Substitutions in a nanobody designed against a DUF5615 protein

The target is a bacterial DUF5615 domain-containing protein, and the sequence used here may represent just one domain of it.

Target sequence: MRLLADMHISPRTVRSLQARGHDVVRINEIMPVTSADEAIVTRAIQDDRVILPQDLRFSAILALAGGRSPSLISLRLSSSRIEFVDAILERVLSSIEQDVMAGAIVTVEDTRIRVRRPPVR

The binder is a nanobody (VHH) with this starting sequence: EVQLLESGGGEVQPGGSLRLSCAASGFTLSDYNMHWYRQAPGKQREWVSTIGVSGYTAYAESVKGRFTISRDNAKNTLYLQMSSLRAEDTAVYYCARRDKSSGNNYVWGQGTLVTVKP

The site on the target combines helix residues, including V41, T42, I45, A65 and A102, with loop residues such as D48, G67 to P70, G103 and P118, and the strand residue R2. Numbering runs sequentially along each chain and follows no antibody scheme. Nothing here is measured: structures and outcomes alike are computed predictions.

Each mutant is compared with the baseline, meaning the best design so far, which at first is the starting nanobody.

1. How is the thermodynamic favourability of binding affected by Y56R in the binder's CDR2? Prediction: It goes down. The tyrosine lies against target V41, I45, A65, R68, S69 and P70, and its backbone hydrogen-bonds to that of R68. Arginine keeps only the contacts with V41, I45 and R68, without the hydrogen bond. A flexible, charged chain probably suits this largely nonpolar patch less well than a ring does.

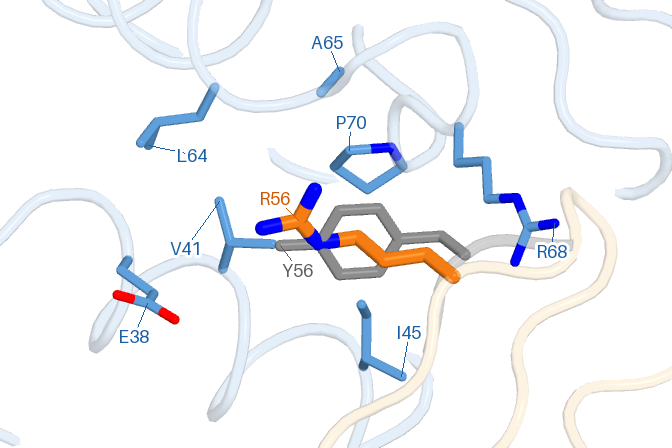
Y56R near target V41, I45 and R68, with the old side chain in gray, the new one in orange and target residues in blue. Only one of the repeated predictions is pictured each time, with dashes for its possible hydrogen bonds; the discussion ignores those that don't recur across predictions.

2. Hypothetically, would S102W in CDR3 make this binder worse at binding the target or better? Prediction: Neither better nor worse. The serine has no steady partner, whereas tryptophan rests against target R2, D48, V50 and M101. The added contact brings no computed advantage, so the baseline keeps serine.

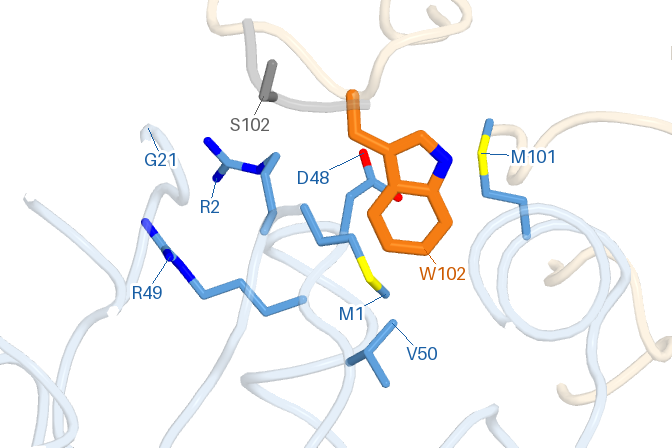
S102W beside target R2, D48, V50 and M101.

3. Will S101T in CDR3 let the binder engage the target more strongly? Prediction: No, about as strongly. Neither serine nor threonine makes lasting contact with the target. A hydrogen bond from binder N104 to target R2 disappears at no evident cost, and the substitution is not kept.

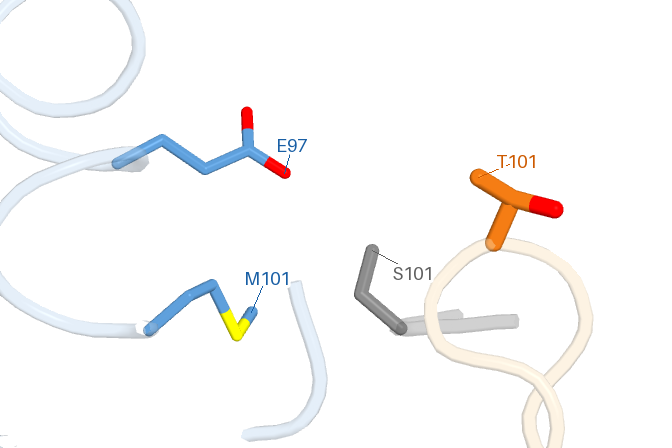
S101T with target E97 and M101.

4. Is this binder improved by S54E in CDR2? Prediction: It appears not; binding worsens greatly. The serine hydrogen-bonds to the backbone of target R68 and S69 and touches R68 and P118. The glutamate mutant cannot be placed reliably on the target, so there are no new contacts to explain the result.

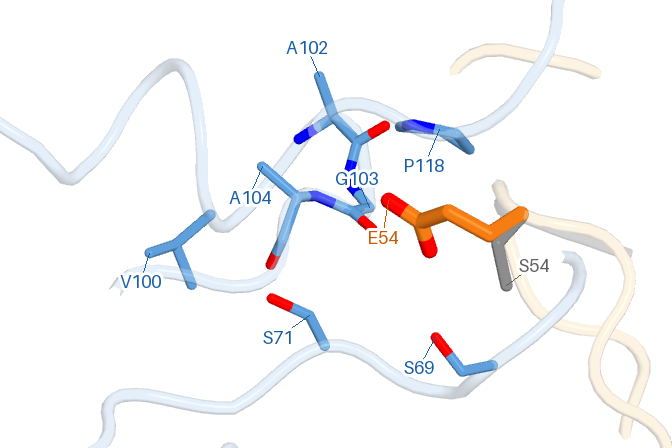
S54E overlaid on the baseline's pose, with target S69, G103 and P118.

5. Would one anticipate the CDR2 mutant V53S to bind the target less well than the baseline? Prediction: Yes, weaker binding is anticipated. Valine's nonpolar contact with target A102 gives way to a hydrogen bond to the backbone of target M101. Binder S54 and Y56 also lose their hydrogen bonds to target R68, which suggests that valine helps seat the surrounding loop.

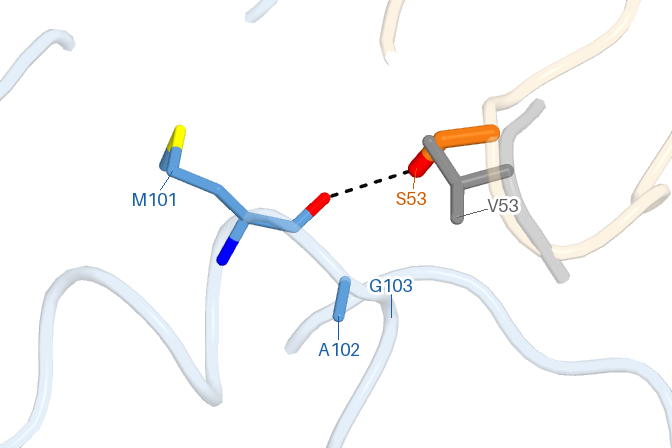
V53S beside target M101, A102 and G103.

6. How does Y56F affect the thermodynamic favourability of binding? Prediction: It is essentially unaffected. Phenylalanine retains the contacts with target I45, S69 and P70, though tyrosine's others are lost, as is the hydrogen bond from binder S54 to target R68. The ring therefore seems to matter more than its hydroxyl. Tyrosine stays in the baseline.

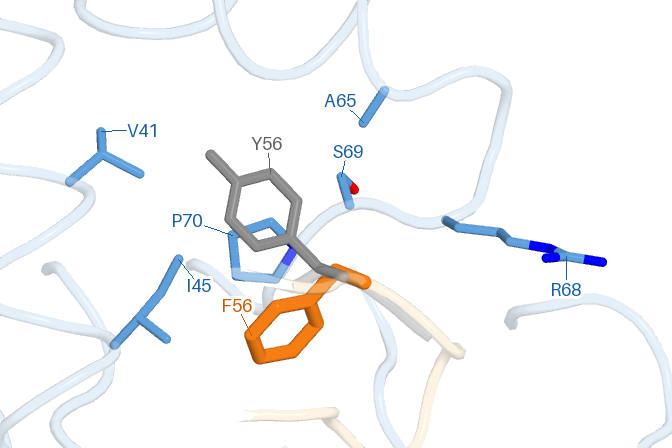
Y56F among target I45, S69 and P70.

7. Would S54W, hypothetically, make the nanobody worse or better at binding? Prediction: Far worse. Tryptophan keeps serine's contacts with target R68 and P118 and its hydrogen bond to the S69 backbone, while trading the bond to R68 for one to target G103. Binder A58 also gains contact with target T42. These contacts do not explain the drop, although a bulky, rigid ring may be hard to accommodate between the target's loops.

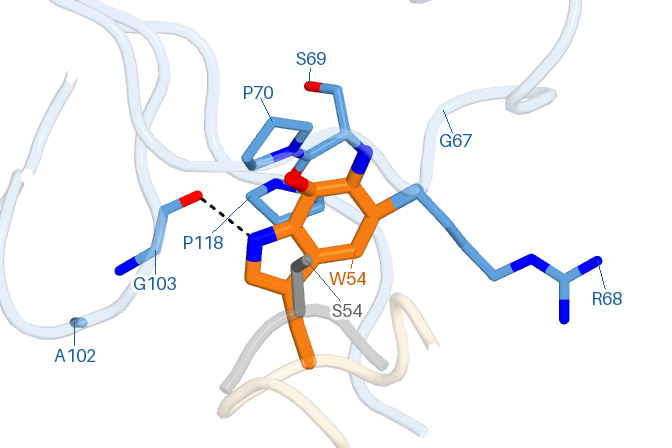
S54W with target R68, S69, G103 and P118.

8. Will S54R let the binder engage the target more strongly? Prediction: Yes, more strongly. In place of serine's hydrogen bonds to target R68 and S69, arginine bonds to the backbone of target G67 and P118 and lies along target R68 and G103. Binder Y56 gains packing with target I61 while giving up packing with R68 and S69, and binder A58 now reaches target T42. A long, flexible chain tipped with hydrogen-bond donors plausibly suits the backbone carbonyls here. S54R is carried into the baseline.

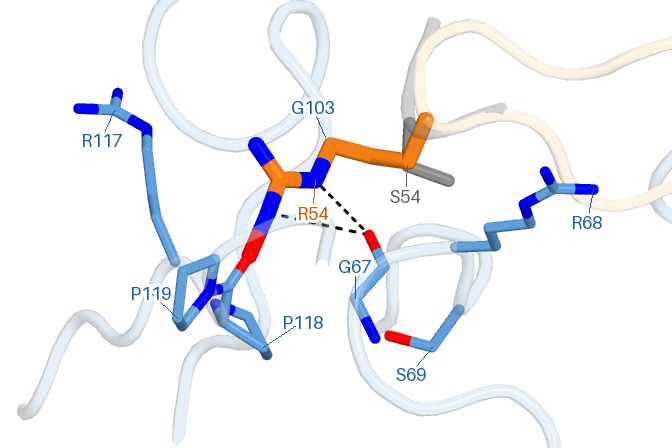
S54R with target G67, R68, G103 and P118.

9. Is this binder improved by A58V in CDR2? Prediction: It appears so. Alanine and valine both touch target T42 and I45, so the partners are unchanged. Valine's larger, branched side chain probably fills the space against this helix more snugly. The baseline now carries S54R and A58V.

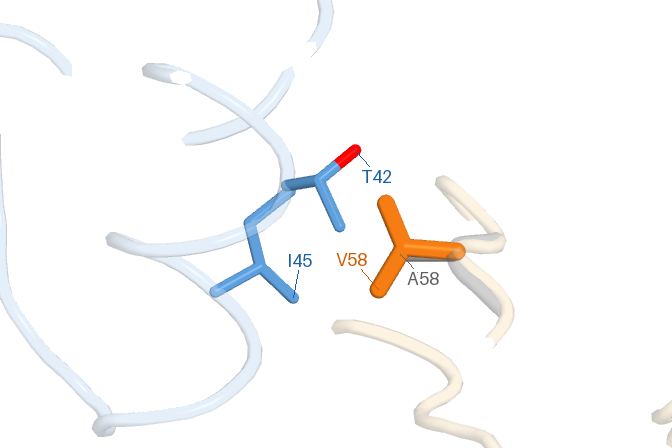
A58V beside target T42 and I45.

10. Would one anticipate the Y56E mutant to bind less well than the baseline? Prediction: Yes, much weaker binding is anticipated. In this baseline, tyrosine contacts target V41, I45, I61, A65 and P70 and shares a backbone hydrogen bond with R68. Glutamate touches only I45, S69 and P70, and binder R54 swaps its bond to target P118 for bonds to target S69 and G103. Stripping water from a carboxylate to set it on a nonpolar surface is likely to be costly.

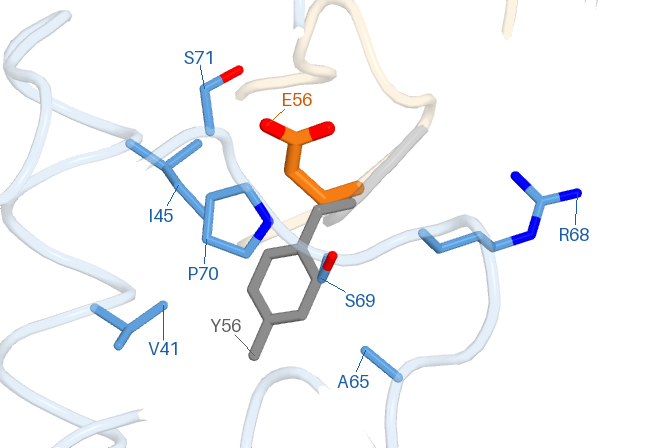
Y56E among target V41, I45, S69 and P70.

11. How is the thermodynamic favourability of binding affected by T57Q in CDR2? Prediction: It stays about the same. Threonine has no steady contact, and glutamine only grazes target R68. Binder Y56 regains packing with that arginine without computed benefit, so threonine remains.

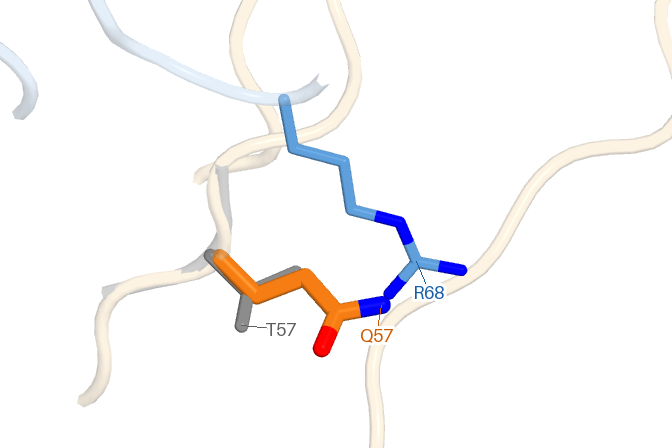
T57Q next to target R68.

12. Hypothetically, would Y56W make this binder worse at binding the target or better? Prediction: Much worse. Tyrosine sits in the patch around target I45, I61 and P70, but the tryptophan mutant has no trustworthy bound arrangement from which to read contacts. Since phenylalanine is tolerated on the earlier baseline, one possibility is that the double ring is simply too large.

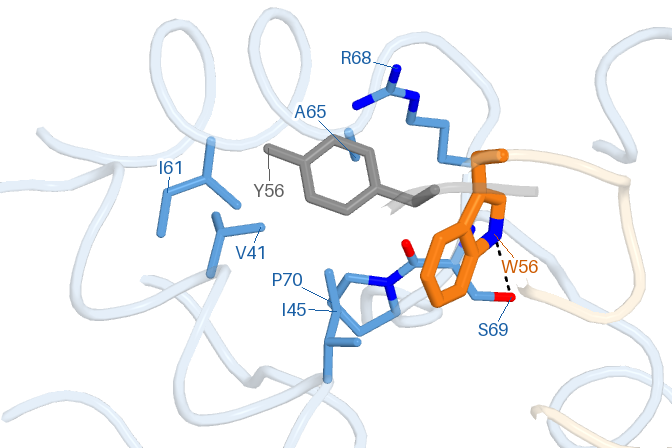
Y56W with target V41, I45, I61 and P70.

13. Will G55Y in CDR2 let the binder hold the target more strongly? Prediction: No, less strongly. Glycine just brushes target R68, whereas tyrosine leans on R68 and V120. Binder Y56 gains packing with target R68 and S69, and the backbone of binder G103 bonds to target R2, but Y56 loses its backbone hydrogen bond to R68. Glycine may allow a loop shape that a large side chain disturbs.

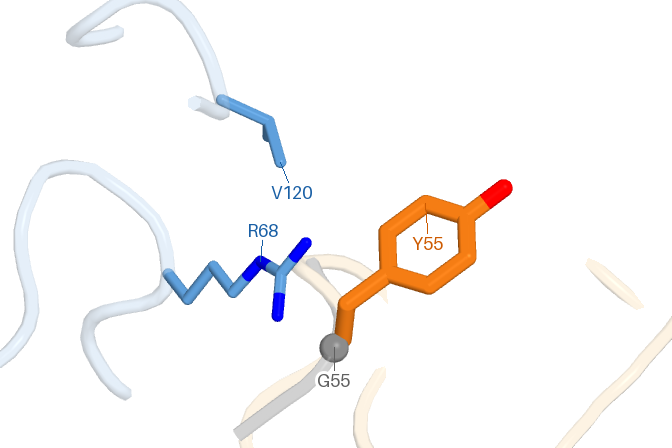
G55Y beside target R68 and V120.

14. Is this binder improved by R54L? Prediction: It appears not; binding worsens. Leucine touches target S69, G103, A104 and P118, but its side chain cannot replace arginine's hydrogen bond to the P118 backbone. Binder Y56 loses its bond to target R68, although binder N33 gains one to the backbone of target I45. Nonpolar contact alone seems unable to match what arginine offers.

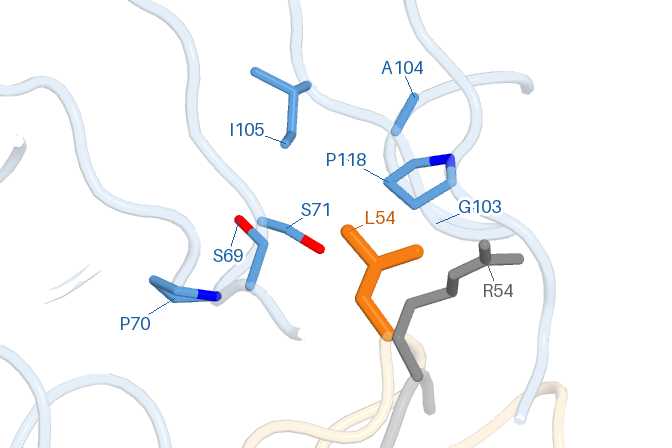
R54L with target S69, G103, A104 and P118.

15. Would one expect the V53Y mutant to bind less well than the baseline? Prediction: Yes, far weaker binding is expected. Valine touches only target A102, while tyrosine spreads over target M101, A102 and G103 and hydrogen-bonds to the V100 backbone. Binder G103 also gains a backbone bond to target R2. These gains leave the loss unexplained, but alongside V53S the result suggests a preference for a compact, nonpolar side chain.

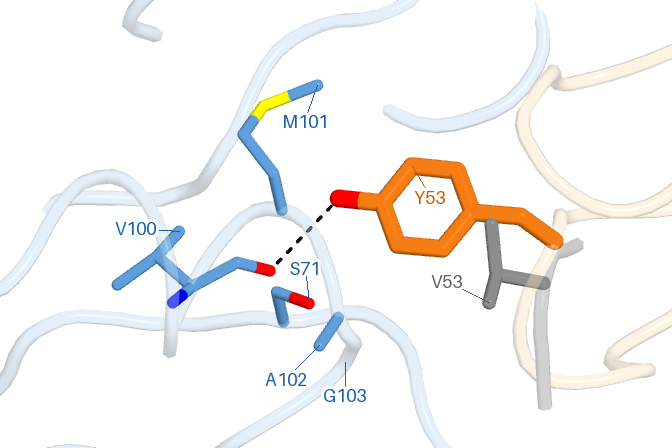
V53Y near target V100, M101, A102 and G103.

16. What does Y56G do to the thermodynamic favourability of binding? Prediction: It lowers it. The backbone hydrogen bond with target R68 survives, but all of the ring's contacts vanish, and binder W47 in the framework loses touch with target T42. The backbone bond apparently cannot make up for leaving the nonpolar patch uncovered.

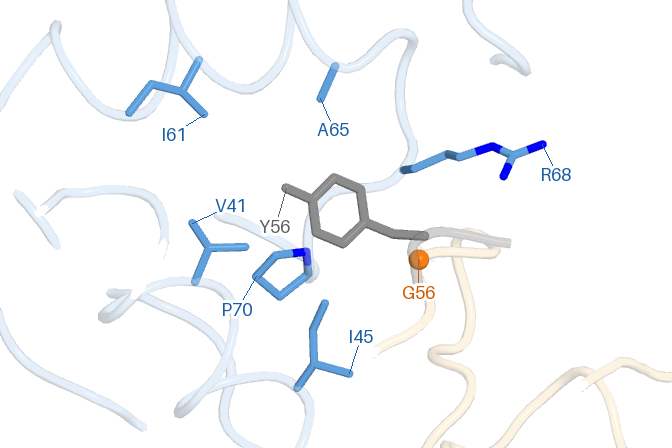
Y56G with target V41, I45, I61, A65, R68 and P70.

17. Hypothetically, would T57W make binding worse or better? Prediction: Far worse. Unlike threonine, tryptophan presses against target R68. Binder Y56 exchanges its contact with target I61 for one with S69, and the backbone of binder G103 bonds to target R2. Given that glutamine is tolerated, the bulkier ring may be nudging its neighbour out of place, though the contacts hardly account for so large a drop.

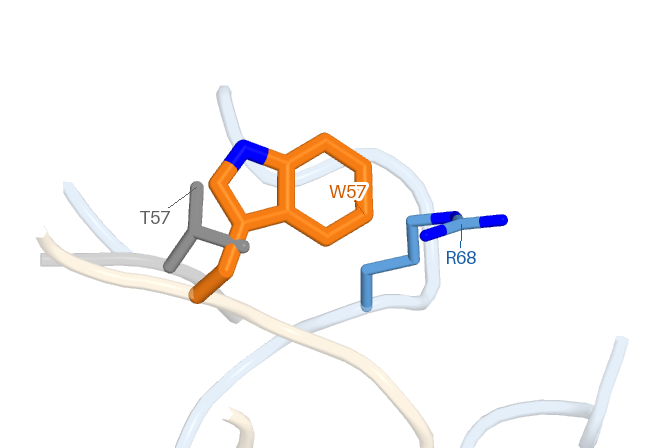
T57W next to target R68.

18. Will Y56N let the binder engage the target more strongly? Prediction: No, much less strongly. Asparagine touches only target R68, giving up tyrosine's nonpolar contacts and its backbone hydrogen bond. Binder R54 also shifts its hydrogen bond from target P118 to S69. Asparagine and glutamate both cost more than glycine, which suggests that a short polar group here carries a penalty beyond the loss of the ring.

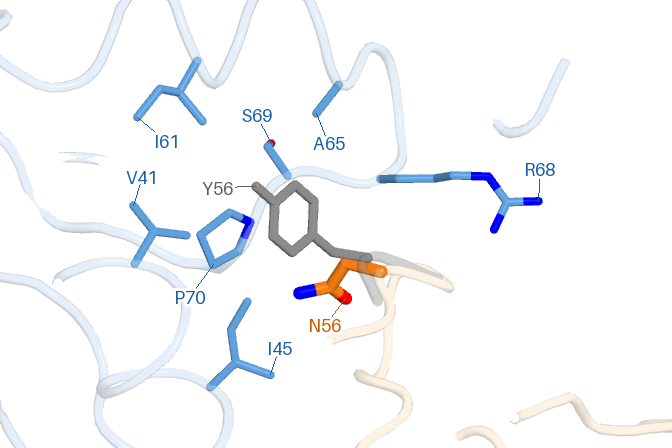
Y56N among target V41, I45, R68 and P70.

The best design overall carries S54R and A58V, and it is predicted to bind far better than the starting nanobody, with a confidently modelled interface.

Final sequence: EVQLLESGGGEVQPGGSLRLSCAASGFTLSDYNMHWYRQAPGKQREWVSTIGVRGYTVYAESVKGRFTISRDNAKNTLYLQMSSLRAEDTAVYYCARRDKSSGNNYVWGQGTLVTVKP

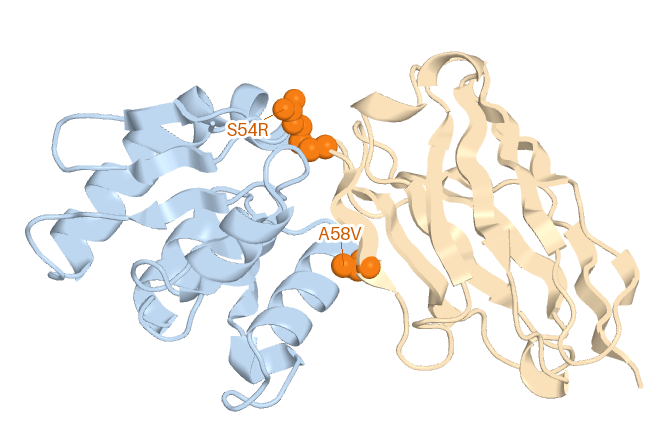
The whole final complex, with the target in pale blue, the binder in pale orange and the side chains of binder R54 and V58 as orange spheres.

The predictions favor a binder whose CDR2 covers the target's nonpolar patch around I45 while hydrogen-bonding to the backbone of the adjacent loops. At binder position 56 they favor a single aromatic ring: tyrosine, with phenylalanine comparable in the starting design. At position 54 they favor arginine, which in the final model lies along target R68 and G103 and bonds to the P118 backbone. Valine is the preferred residue among those tried at both 53 and 58, facing target A102 in the first case and T42 and I45 in the second.

Other parts of the modelled interface go untested by substitution. Binder N33 and H35 hydrogen-bond to target D48, and binder R98 forms a salt bridge with it despite lying near the like charge of target R2, to which binder N104 hydrogen-bonds. In the binder's framework, W47 meets target T42 and Q46, and T50 meets target I45.

The predictions disfavor tryptophan at binder positions 54, 56 and 57, tyrosine at 53 and 55, serine at 53, and glutamate or leucine at 54. They also disfavor exchanging the ring at 56 for glycine, asparagine or a charged side chain. The substitutions tried at binder 101 and 102 make little difference. Several bulky mutants add contacts yet are expected to bind worse, so at this site the size and chemistry of each side chain appear to matter more than how much of the target it touches.